Design review of a minibinder against a Xenorhabdus DUF2829 domain-containing protein

This site on a DUF2829 domain-containing protein from Xenorhabdus poses a problem of mixed chemistry. Aromatic and aliphatic side chains lie among charges, hydroxyls and exposed backbone, so a binder has to cover nonpolar surface while compensating the polar groups it removes from water. All structures and outcomes here are computed, and the verdicts describe predicted interface quality that no experiment has tested.

Target sequence: MSEIKNSNLTEKKNKTPEHECQFNPGDFKDEKIIAPVGSFSWALIQLKLGNNISRKSWTKKEHLKFVPRKTNSEDKYDYLSHIDKRNIYGNWGPWQPNQEDLMACDWELFKPKSEDCMMSFELELGTASFNHGHDWGYIDQEGKWLSGSQSTFGTLTPISNKTVIKQVLAFYWSTYDHFYLIVSSDKEDNSKLLELITKNLYITVDDVTYFIGFAPPLDDRNNRYTISYGTNDVRNFGEVLKHTNEKKTFCLNWRNR

Starting binder sequence: SEEELEGVREAFERALKWAEYGEYDLQHYEVNRAKDNFPEAVEAVLATFPEADRKQIEAVLAQ

Backbone model:
């Protein structure tokens, strides 16, 4: 790797190679460009538009992503555009297509399966500042009063829910290095809600699973609990929530371990 | 409003529980966020707490 980097740096002077097509997403949005749906030509267009793809014959976790060219003079190397594949073990690596892949007609858009999530939703991430801190993520109108917040921020769009949770009232990272989750249930489900939230929480976003873990829930007003998570994994998850005005899909799982 | 008063009261209740856990940064966060967002509600809400609890929250506010 360093051997290759030194050779390439000396010869290429960190410039775009003459043979690589310039990537411009607008060029790929022309509605008159026709490739049969399911063909590799179609799949490659989808990759360059930012969509993940897979073959129908692959396992449910296997998919491709486009990795744009990365160029930075401080890094001493110019990483050309390429396609990575996530293998059956969940590891990313450079994709090496074979002839069968190129000739296949079973290419499809890859969408994370919500059926593997106990709860899933999309957030448009928001933020609010106050004199003593800053919050990033989501607070709805009812969660506003429970949190003592002056305002709501972010937008939550439900996707799927296999739990007794009726409503997510707050889902945010604070400058005090804690992730806050406020959830409610119907009155008759309060004990089931408590049982659920005392399990270990795992959150998947951007194909990364974060171990959030357990924290003792507060506020037992029969239907609601506030949980404040502060483990080291939570800080890395909190950085995801700081991407304000971005839309992200979250997958929540509660497990005994 | 009543909703604002209840929200501030709940924040102060959580702050007292955080202190029981030794989580003083979370106590400070709860109290000061409530004050920053609803400063006019603080005095009225504090009046509804037992004296020991009120003084504890007032000590946080004074920091």
């Amino acid at each position: 790797m360093s051997e290759i980097k030194n050779s390439n740096l000396t010869e290429k002077k960190n410039k775009t190679p003459e043979h690589e097509c310039q990537f411009n997403p607008g060029d790929f949005k022309d509605e008159k460009i026709i490739a049969p749906v399911g063909s590799f030509s179609w799949a490659l267009i989808q990759l360059k538009l930012g969509n993940n793809i897979s073959r129908k014959s692959w396992t449910k976790k296997e998919h491709l992503k486009f990795v744009p060219r990365k160029t930075n003079s401080e890094d001493k190397y110019d990483y050309l555009s390429h396609i990575d594949k996530r293998n059956i073990y969940g590891n990313w690596g450079p994709w090496q297509p074979n002839q069968e892949d190129l000739m296949a007609c079973d290419w499809e858009l890859f969408k994370p399966k919500s059926e593997d999530c106990m709860m899933s939703f999309e957030l448009e991430l928001g933020t609010a500042s106050f004199n003593h801190g800053h919050d990033w993520g989501y607070i709805d109108q009812e969660g506003k009063w429970l949190s003592g917040s002056q305002s709501t921020f972010g937008t939550l769009t439900p996707i799927s829910n296999k739990t007794v949770i009726k409503q997510v009232l707050a889902f945010y990272w604070s400058t005090y290095d804690h992730f806050y989750l406020i959830v409610s249930s119907d009155k008759e489900d309060n004990s089931k809600l408590l049982e659920l939230i005392t399990k270990n929480l795992y959150i998947t976003v951007d194909d990364v699973t974060y171990f959030i873990g357990f924290a003792p829930p507060l506020d037992d007003r029969n239907n609601r609990y506030t949980i404040s998570y502060g483990t080291n994994d939570v800080r890395n998850f909190g950085e995801v929530l700081k991407h304000t005005n971005e839309k992200k899909t979250f997958c929540l799982n509660w497990r005994n371990r | 409003s009543e909703e604002e008063l209840e929200g501030v009261r709940e924040a102060f209740e959580r702050a007292l529980k955080w202190a029981e856990y030794g989580e003083y940064d979370l106590q400070h966060y709860e109290v000061n966020r409530a004050k920053d967002n609803f400063p006019e509600a603080v005095e009225a809400v504090l009046a509804t707490f037992p004296e020991a609890d009120r003084k504890q929250i007032e000590a946080v506010l004074a920091q």

The 63-residue binder meets the site with two helices and the loop after them. Helix 1 runs past the target's Trp145, Arg221 and Leu218, while helix 2 faces its Phe130, Asp135 and Tyr172 and the neighbouring loops. Residues numbered above 63 always belong to the target. The starting design is the first running best.

Mutant 1. Tyr29 to Trp, in helix 2, is predicted to be deleterious. The tyrosine nestles among the target's Phe130, Ser174, Tyr176 and Tyr180 and hydrogen-bonds to Asp135 and Tyr172. The mutant cannot be placed reliably on the target, so its contacts are unknown, but an indole is bulkier and has no hydroxyl to offer.

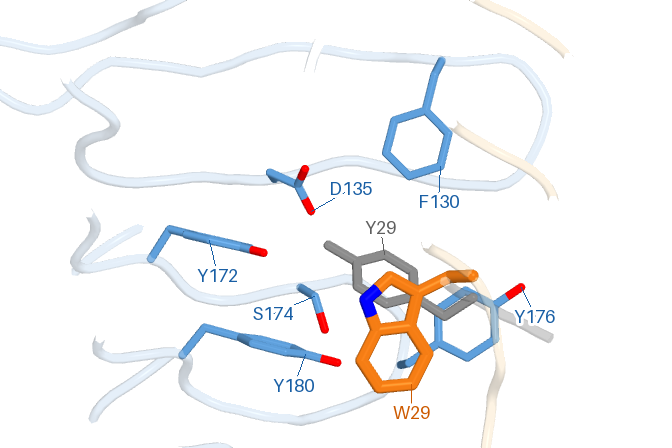
Tyr29 to Trp, overlaid on the earlier pose near target Phe130, Asp135 and Tyr172, with the old side chain gray, the new one orange and target residues blue. The close-ups each come from a single predicted structure, whose polar contacts are dashed; the discussion ignores those that don't recur across predictions.

Mutant 2. Arg33 to Asp, a turn further along, is also predicted to be deleterious. The arginine forms a salt bridge with target Asp135 and hydrogen-bonds to Tyr172 and the Ser147 backbone. No dependable binding mode emerges for the mutant, plausibly because an acid would repel Asp135.

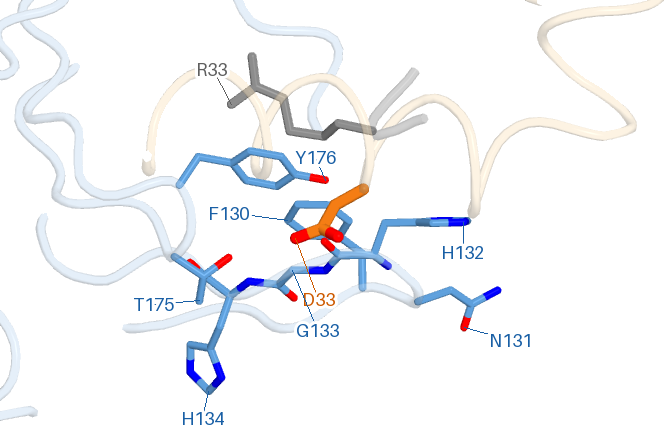
Arg33 to Asp, overlaid on the earlier pose, with target Phe130, His132 and Tyr176.

Mutant 3. Glu10 to Ile with Arg33 to Lys is predicted to be strongly beneficial. In helix 1, position 10 trades salt bridges to target Arg221 and Arg224 for packing against Leu146, Asp220 and Arg221, and binder Arg14 gains a salt bridge to Asp220. Lys33 retains the arginine's partners, adding contact with Gly148 and a hydrogen bond to Ser149. A closer fit at either position could explain the gain. Both mutations are carried forward in the new running best.

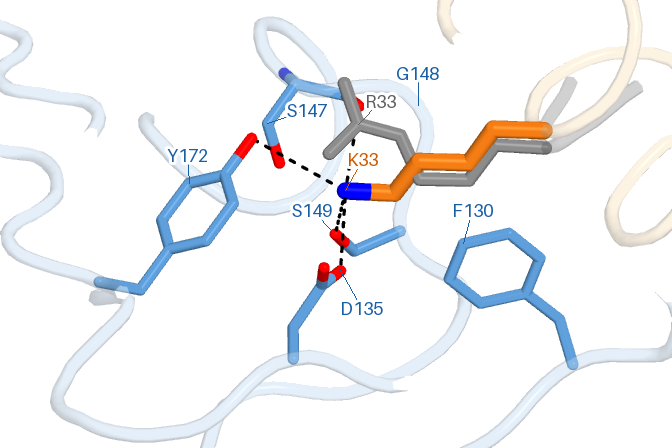
Arg33 to Lys, with target Phe130, Asp135, Ser147, Ser149 and Tyr172.

Mutant 4. The prediction for Lys17 to Leu, in helix 1, is deleterious. Lysine lies against target Leu218, whereas leucine only grazes it, and binder Ile10 loses contact with Leu146. The shorter, branched chain may lack the necessary reach.

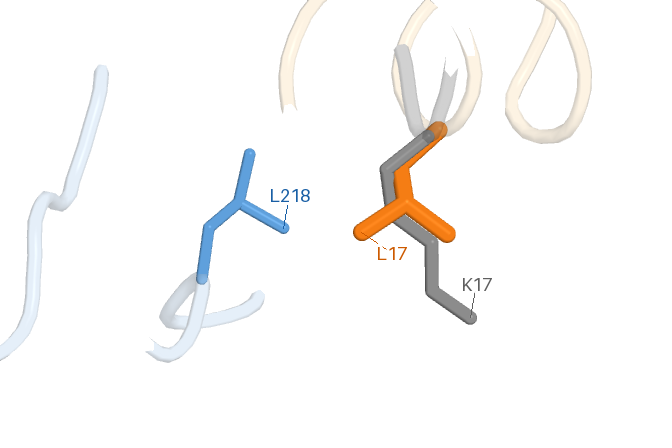
Lys17 to Leu beside target Leu218.

Mutant 5. Together, Asp36 to Asn and Asn37 to His are predicted to be strongly deleterious. At the end of helix 2, Asp36 hydrogen-bonds to the backbone of target Asn131 and His132 and to the His132 side chain. Asn36 exchanges these for a backbone bond with Gln150. His37 bonds to the Ser149 backbone in place of Gly148 and Gln150, and binder Lys33 loses its bonds to Ser147 and Ser149. Releasing the His132 loop is a likely cost, though neither mutation is tested alone.

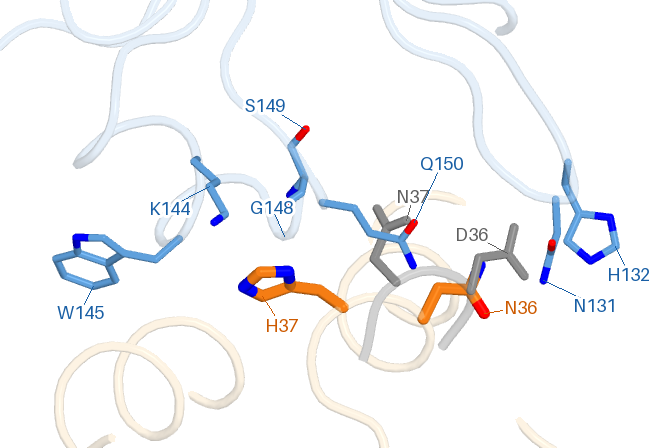
Asp36 to Asn and Asn37 to His, with target Asn131, His132 and Gly148 through Gln150.

Mutant 6. Pairing Lys33 to Arg with Asn37 to Gln is predicted to be highly deleterious. Arg33 still pairs with target Asp135 but lacks the lysine's contacts with Phe130, Gly148, Ser149 and Tyr172. Gln37 holds Gln150 and lets go of Gly148. Both side chains grow while keeping similar chemistry, which suggests that geometry matters here.

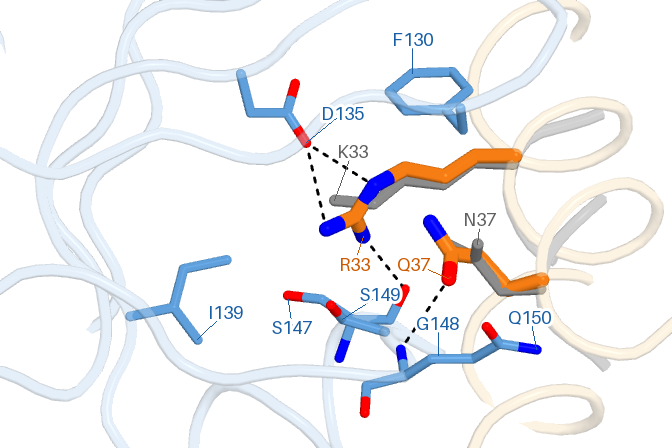
Lys33 to Arg and Asn37 to Gln, with target Asp135, Ser147 and Gln150.

Mutant 7. Phe38 to Thr, in the loop after helix 2, is predicted to be strongly deleterious. The ring covers target Gly148, Ser149 and Gln150, while threonine finds no lasting contact, and binder Lys33 loses its bond to Ser147. A broad, flat side chain may help seat this end of the binder.

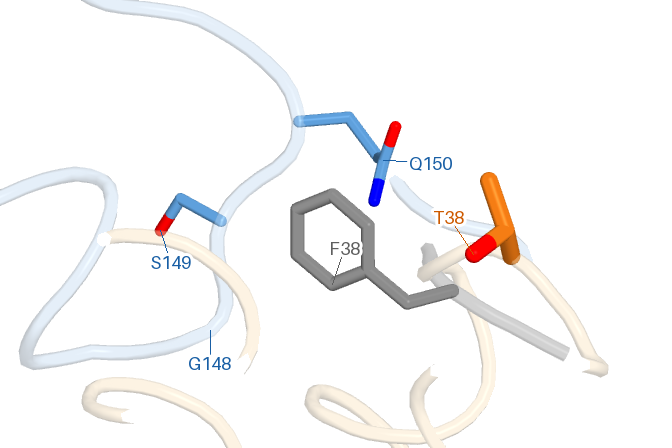
Phe38 to Thr beside target Gly148, Ser149 and Gln150.

Mutant 8. A strongly deleterious effect is predicted for Glu3 to Leu with Lys17 to Tyr. Both helix 1 positions keep their target partners, Trp145 and Leu218 respectively, so their own contacts do not explain the result. The cost may be indirect, since binder Glu6 loses its salt bridge to Arg221 and Ile10 comes away from Leu146 and Arg221.

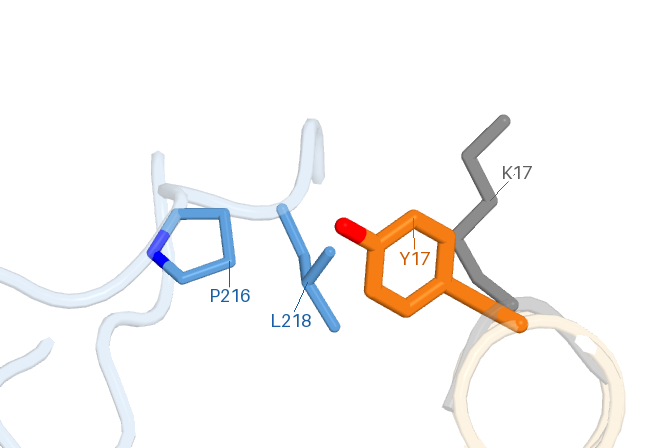
Lys17 to Tyr, with target Pro216 and Leu218.

Mutant 9. Arg14 to Trp with Glu30 to Lys is predicted to be highly deleterious. In helix 1, tryptophan preserves packing against target Leu218 and Thr226 and reaches Ser228, but forfeits the Asp220 salt bridge and a hydrogen bond to the Leu146 backbone. Position 30, in helix 2, makes only glancing contact either way. The lost polar bonds are a plausible cause, although the charge reversal may contribute.

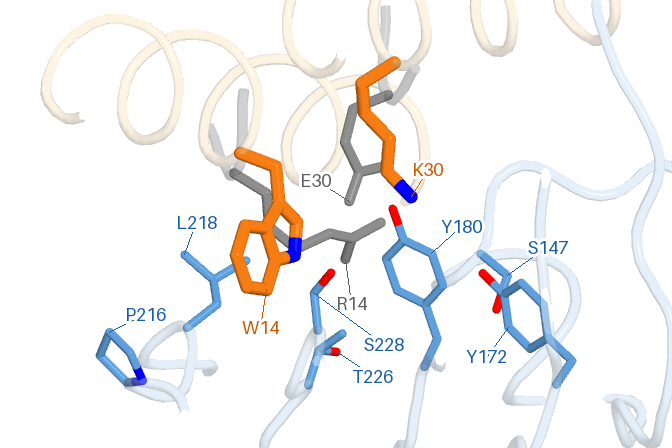
Arg14 to Trp and Glu30 to Lys, with target Tyr180, Leu218, Thr226 and Ser228.

Mutant 10. On its own, Lys33 to Leu is predicted to be strongly deleterious. The modelled placement is too uncertain to give new contacts. Leucine cannot, however, reproduce the salt bridge to target Asp135 or the side-chain hydrogen bonds around it, which points to a need for positive charge here.

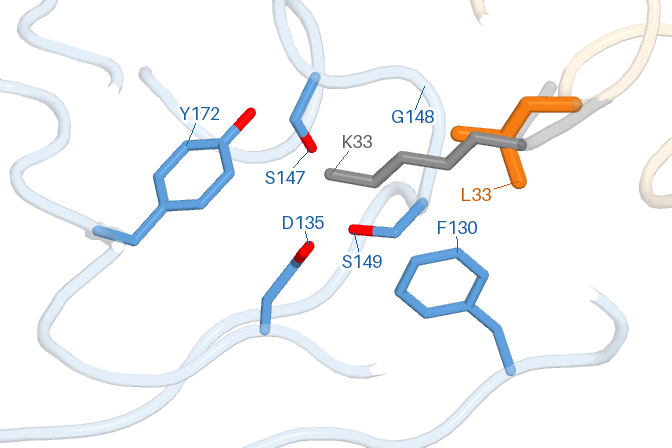
Lys33 to Leu, with target Asp135, Ser147, Ser149 and Tyr172.

Mutant 11. Trp18 to Phe, in helix 1, is predicted to be beneficial. Either ring rests against target Leu218 and Ser228, and binder Glu30 now hydrogen-bonds to Tyr180. The smaller ring may let neighbouring groups settle more comfortably. Phe18 joins Ile10 and Lys33 in the running best.

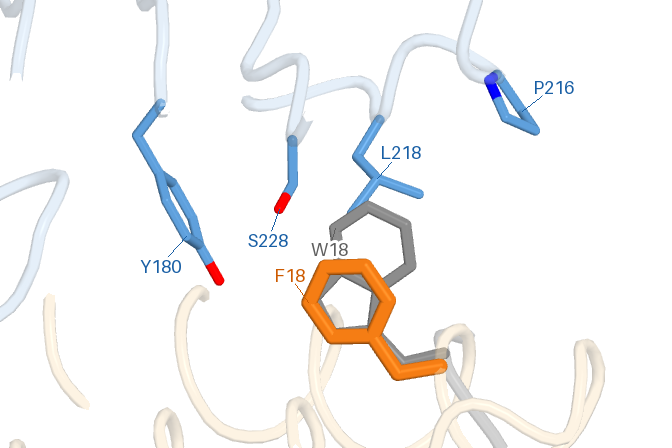
Trp18 to Phe, with target Tyr180, Leu218 and Ser228.

Mutant 12. Tyr29 to Phe is predicted to be strongly deleterious. The ring stays against target Phe130, Tyr176 and Tyr180, but the hydrogen bonds to Asp135 and Tyr172 disappear, as do those from binder Glu30 to Tyr180 and Lys33 to Ser149. Only a hydroxyl is removed, so that group appears to support a wider polar network.

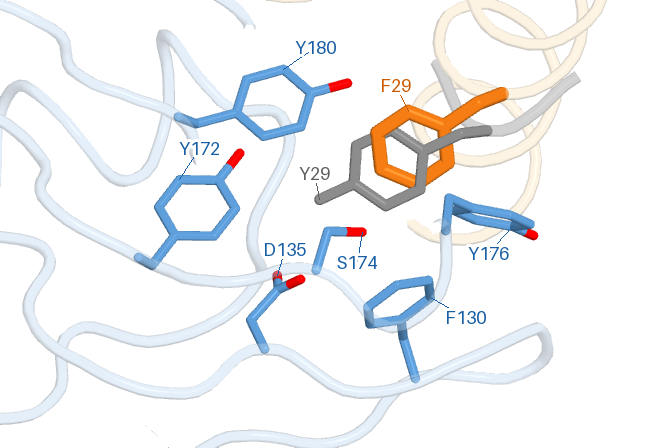
Tyr29 to Phe, with target Phe130, Asp135, Tyr172 and Tyr180.

Mutant 13. For Arg14 to Leu, the predicted effect is highly deleterious. Of the arginine's target partners, leucine keeps Leu218 and loses Leu146, Asp220 and Thr226. Binder Phe18 also parts from Leu218. Nonpolar contact alone seems insufficient at position 14.

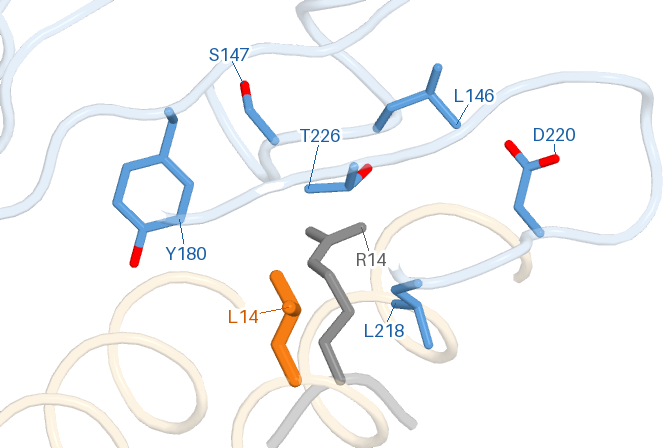
Arg14 to Leu, with target Leu146, Leu218, Asp220 and Thr226.

Mutant 14. Asn32 to His with Lys33 to Arg is predicted to be strongly deleterious. Position 32, in helix 2, touches target His132 in both forms. Arg33 keeps most of the lysine's contacts but not its hydrogen bond to Ser149. That bond is also missing in mutant 6, hinting that lysine fits better, though a second mutation clouds both comparisons.

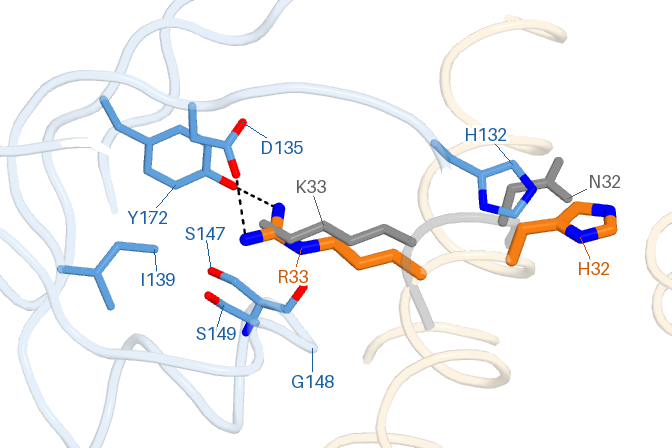
Asn32 to His and Lys33 to Arg, with target His132, Asp135 and Ser149.

Mutant 15. Lys17 to Tyr, this time alone, is predicted to be deleterious. Tyrosine contacts target Leu218 as lysine does. Binder Ile10 loses contact with Arg221, but this small change leaves the outcome largely unexplained.

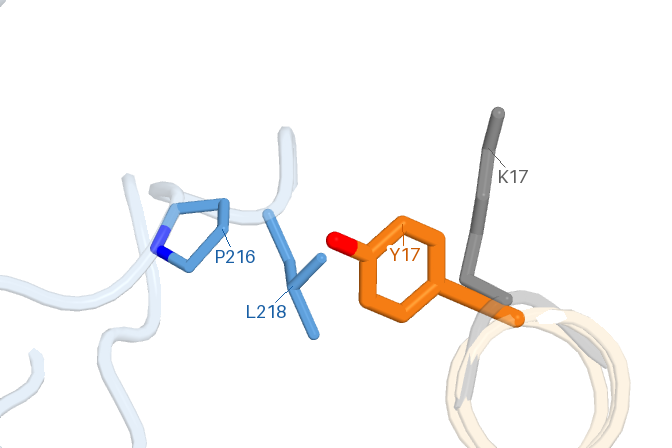
Lys17 to Tyr beside target Pro216 and Leu218.

Mutant 16. Arg14 to His is predicted to be neutral. Histidine gives up the bond to the target's Leu146 backbone but still lies against Leu218 and Thr226, and it hydrogen-bonds to Asp220. Tryptophan and leucine both lack a polar link to Asp220, so that link may be what matters. The running best keeps Arg14.

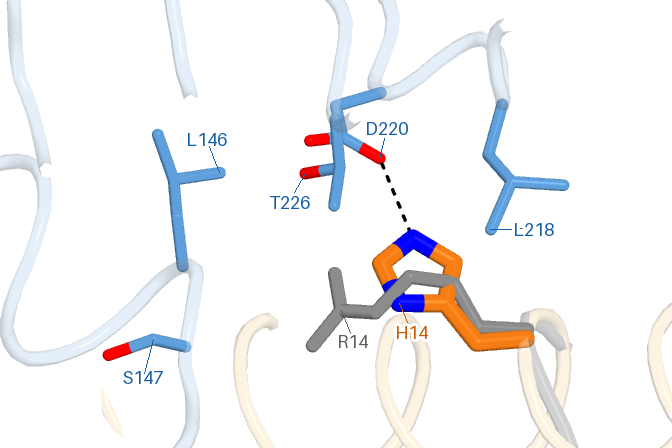
Arg14 to His, with target Leu218, Asp220 and Thr226.

Mutant 17. Tyr21 to Arg, in helix 1, has an essentially neutral predicted effect. Tyrosine leans on target Pro216 and Leu218. Arginine leaves Leu218 but stays against Pro216 and hydrogen-bonds to its backbone, apparently an even trade. Tyr21 is retained.

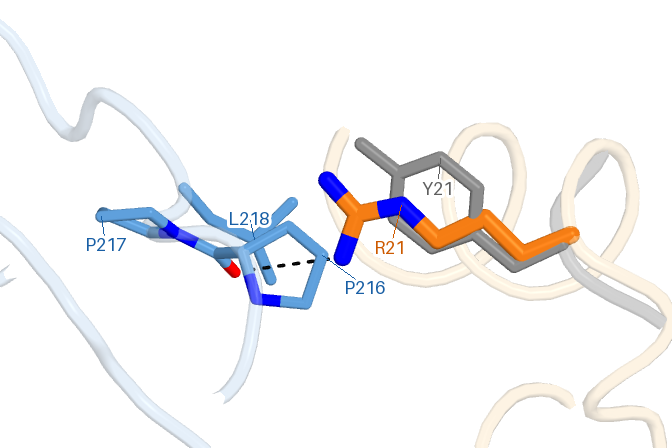
Tyr21 to Arg, with target Pro216, Pro217 and Leu218.

Mutant 18. Glu3 to Met, near the start of helix 1, is predicted to be neutral. Both side chains lie against target Trp145, suggesting that this contact does not depend on charge. The running best is unchanged.

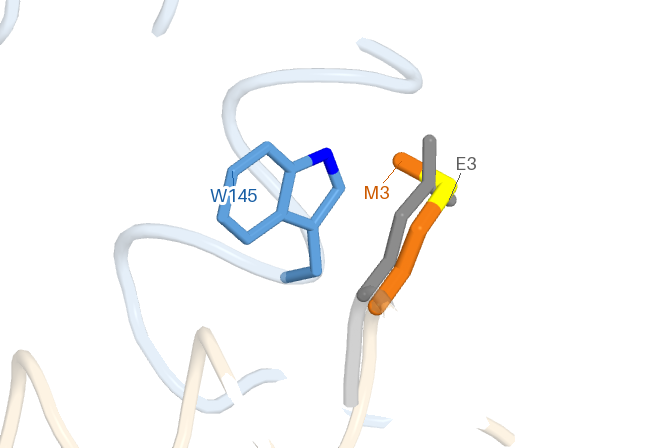
Glu3 to Met beside target Trp145.

The best design overall is mutant 11, which carries Glu10 to Ile, Trp18 to Phe and Arg33 to Lys. Its interface is modelled with confidence and is predicted to be far better than that of the start.

Final binder sequence: SEEELEGVRIAFERALKFAEYGEYDLQHYEVNKAKDNFPEAVEAVLATFPEADRKQIEAVLAQ

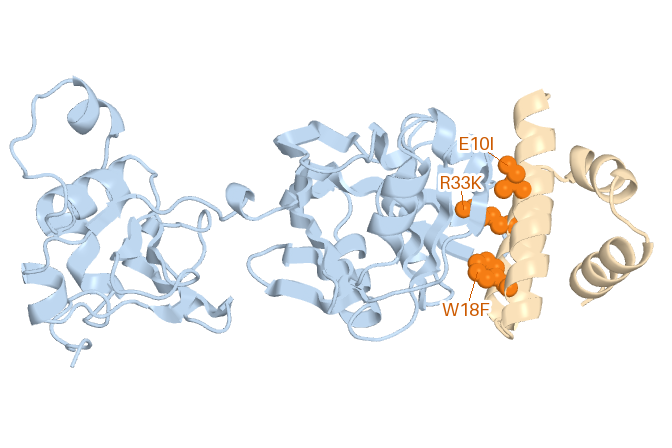
The final complex, with the target pale blue, the binder pale orange and the side chains that differ from the start as orange spheres.

On helix 2, the predictions favor precise polar chemistry around target Asp135 and Tyr172: a ring with a hydroxyl at position 29 and a positive charge at 33, probably best supplied by lysine. They also favor keeping Asp36 and Asn37, tested only in double mutants, against the target's loop backbones, with Phe38 covering Gly148 and Ser149.

On helix 1, they favor a residue at 14 that both packs and bonds to target Asp220, as arginine and histidine do, along with lysine at 17 and phenylalanine over tryptophan at 18. Isoleucine at 10 belongs to the favored combination, though its own share is unknown. Positions 3 and 21 look more permissive, accepting methionine and arginine respectively. The predictions argue against replacing Tyr29 with another aromatic, placing an acid at 33, shrinking Phe38 to threonine, or swapping the basic residues at 14, 17 and 33 for nonpolar ones.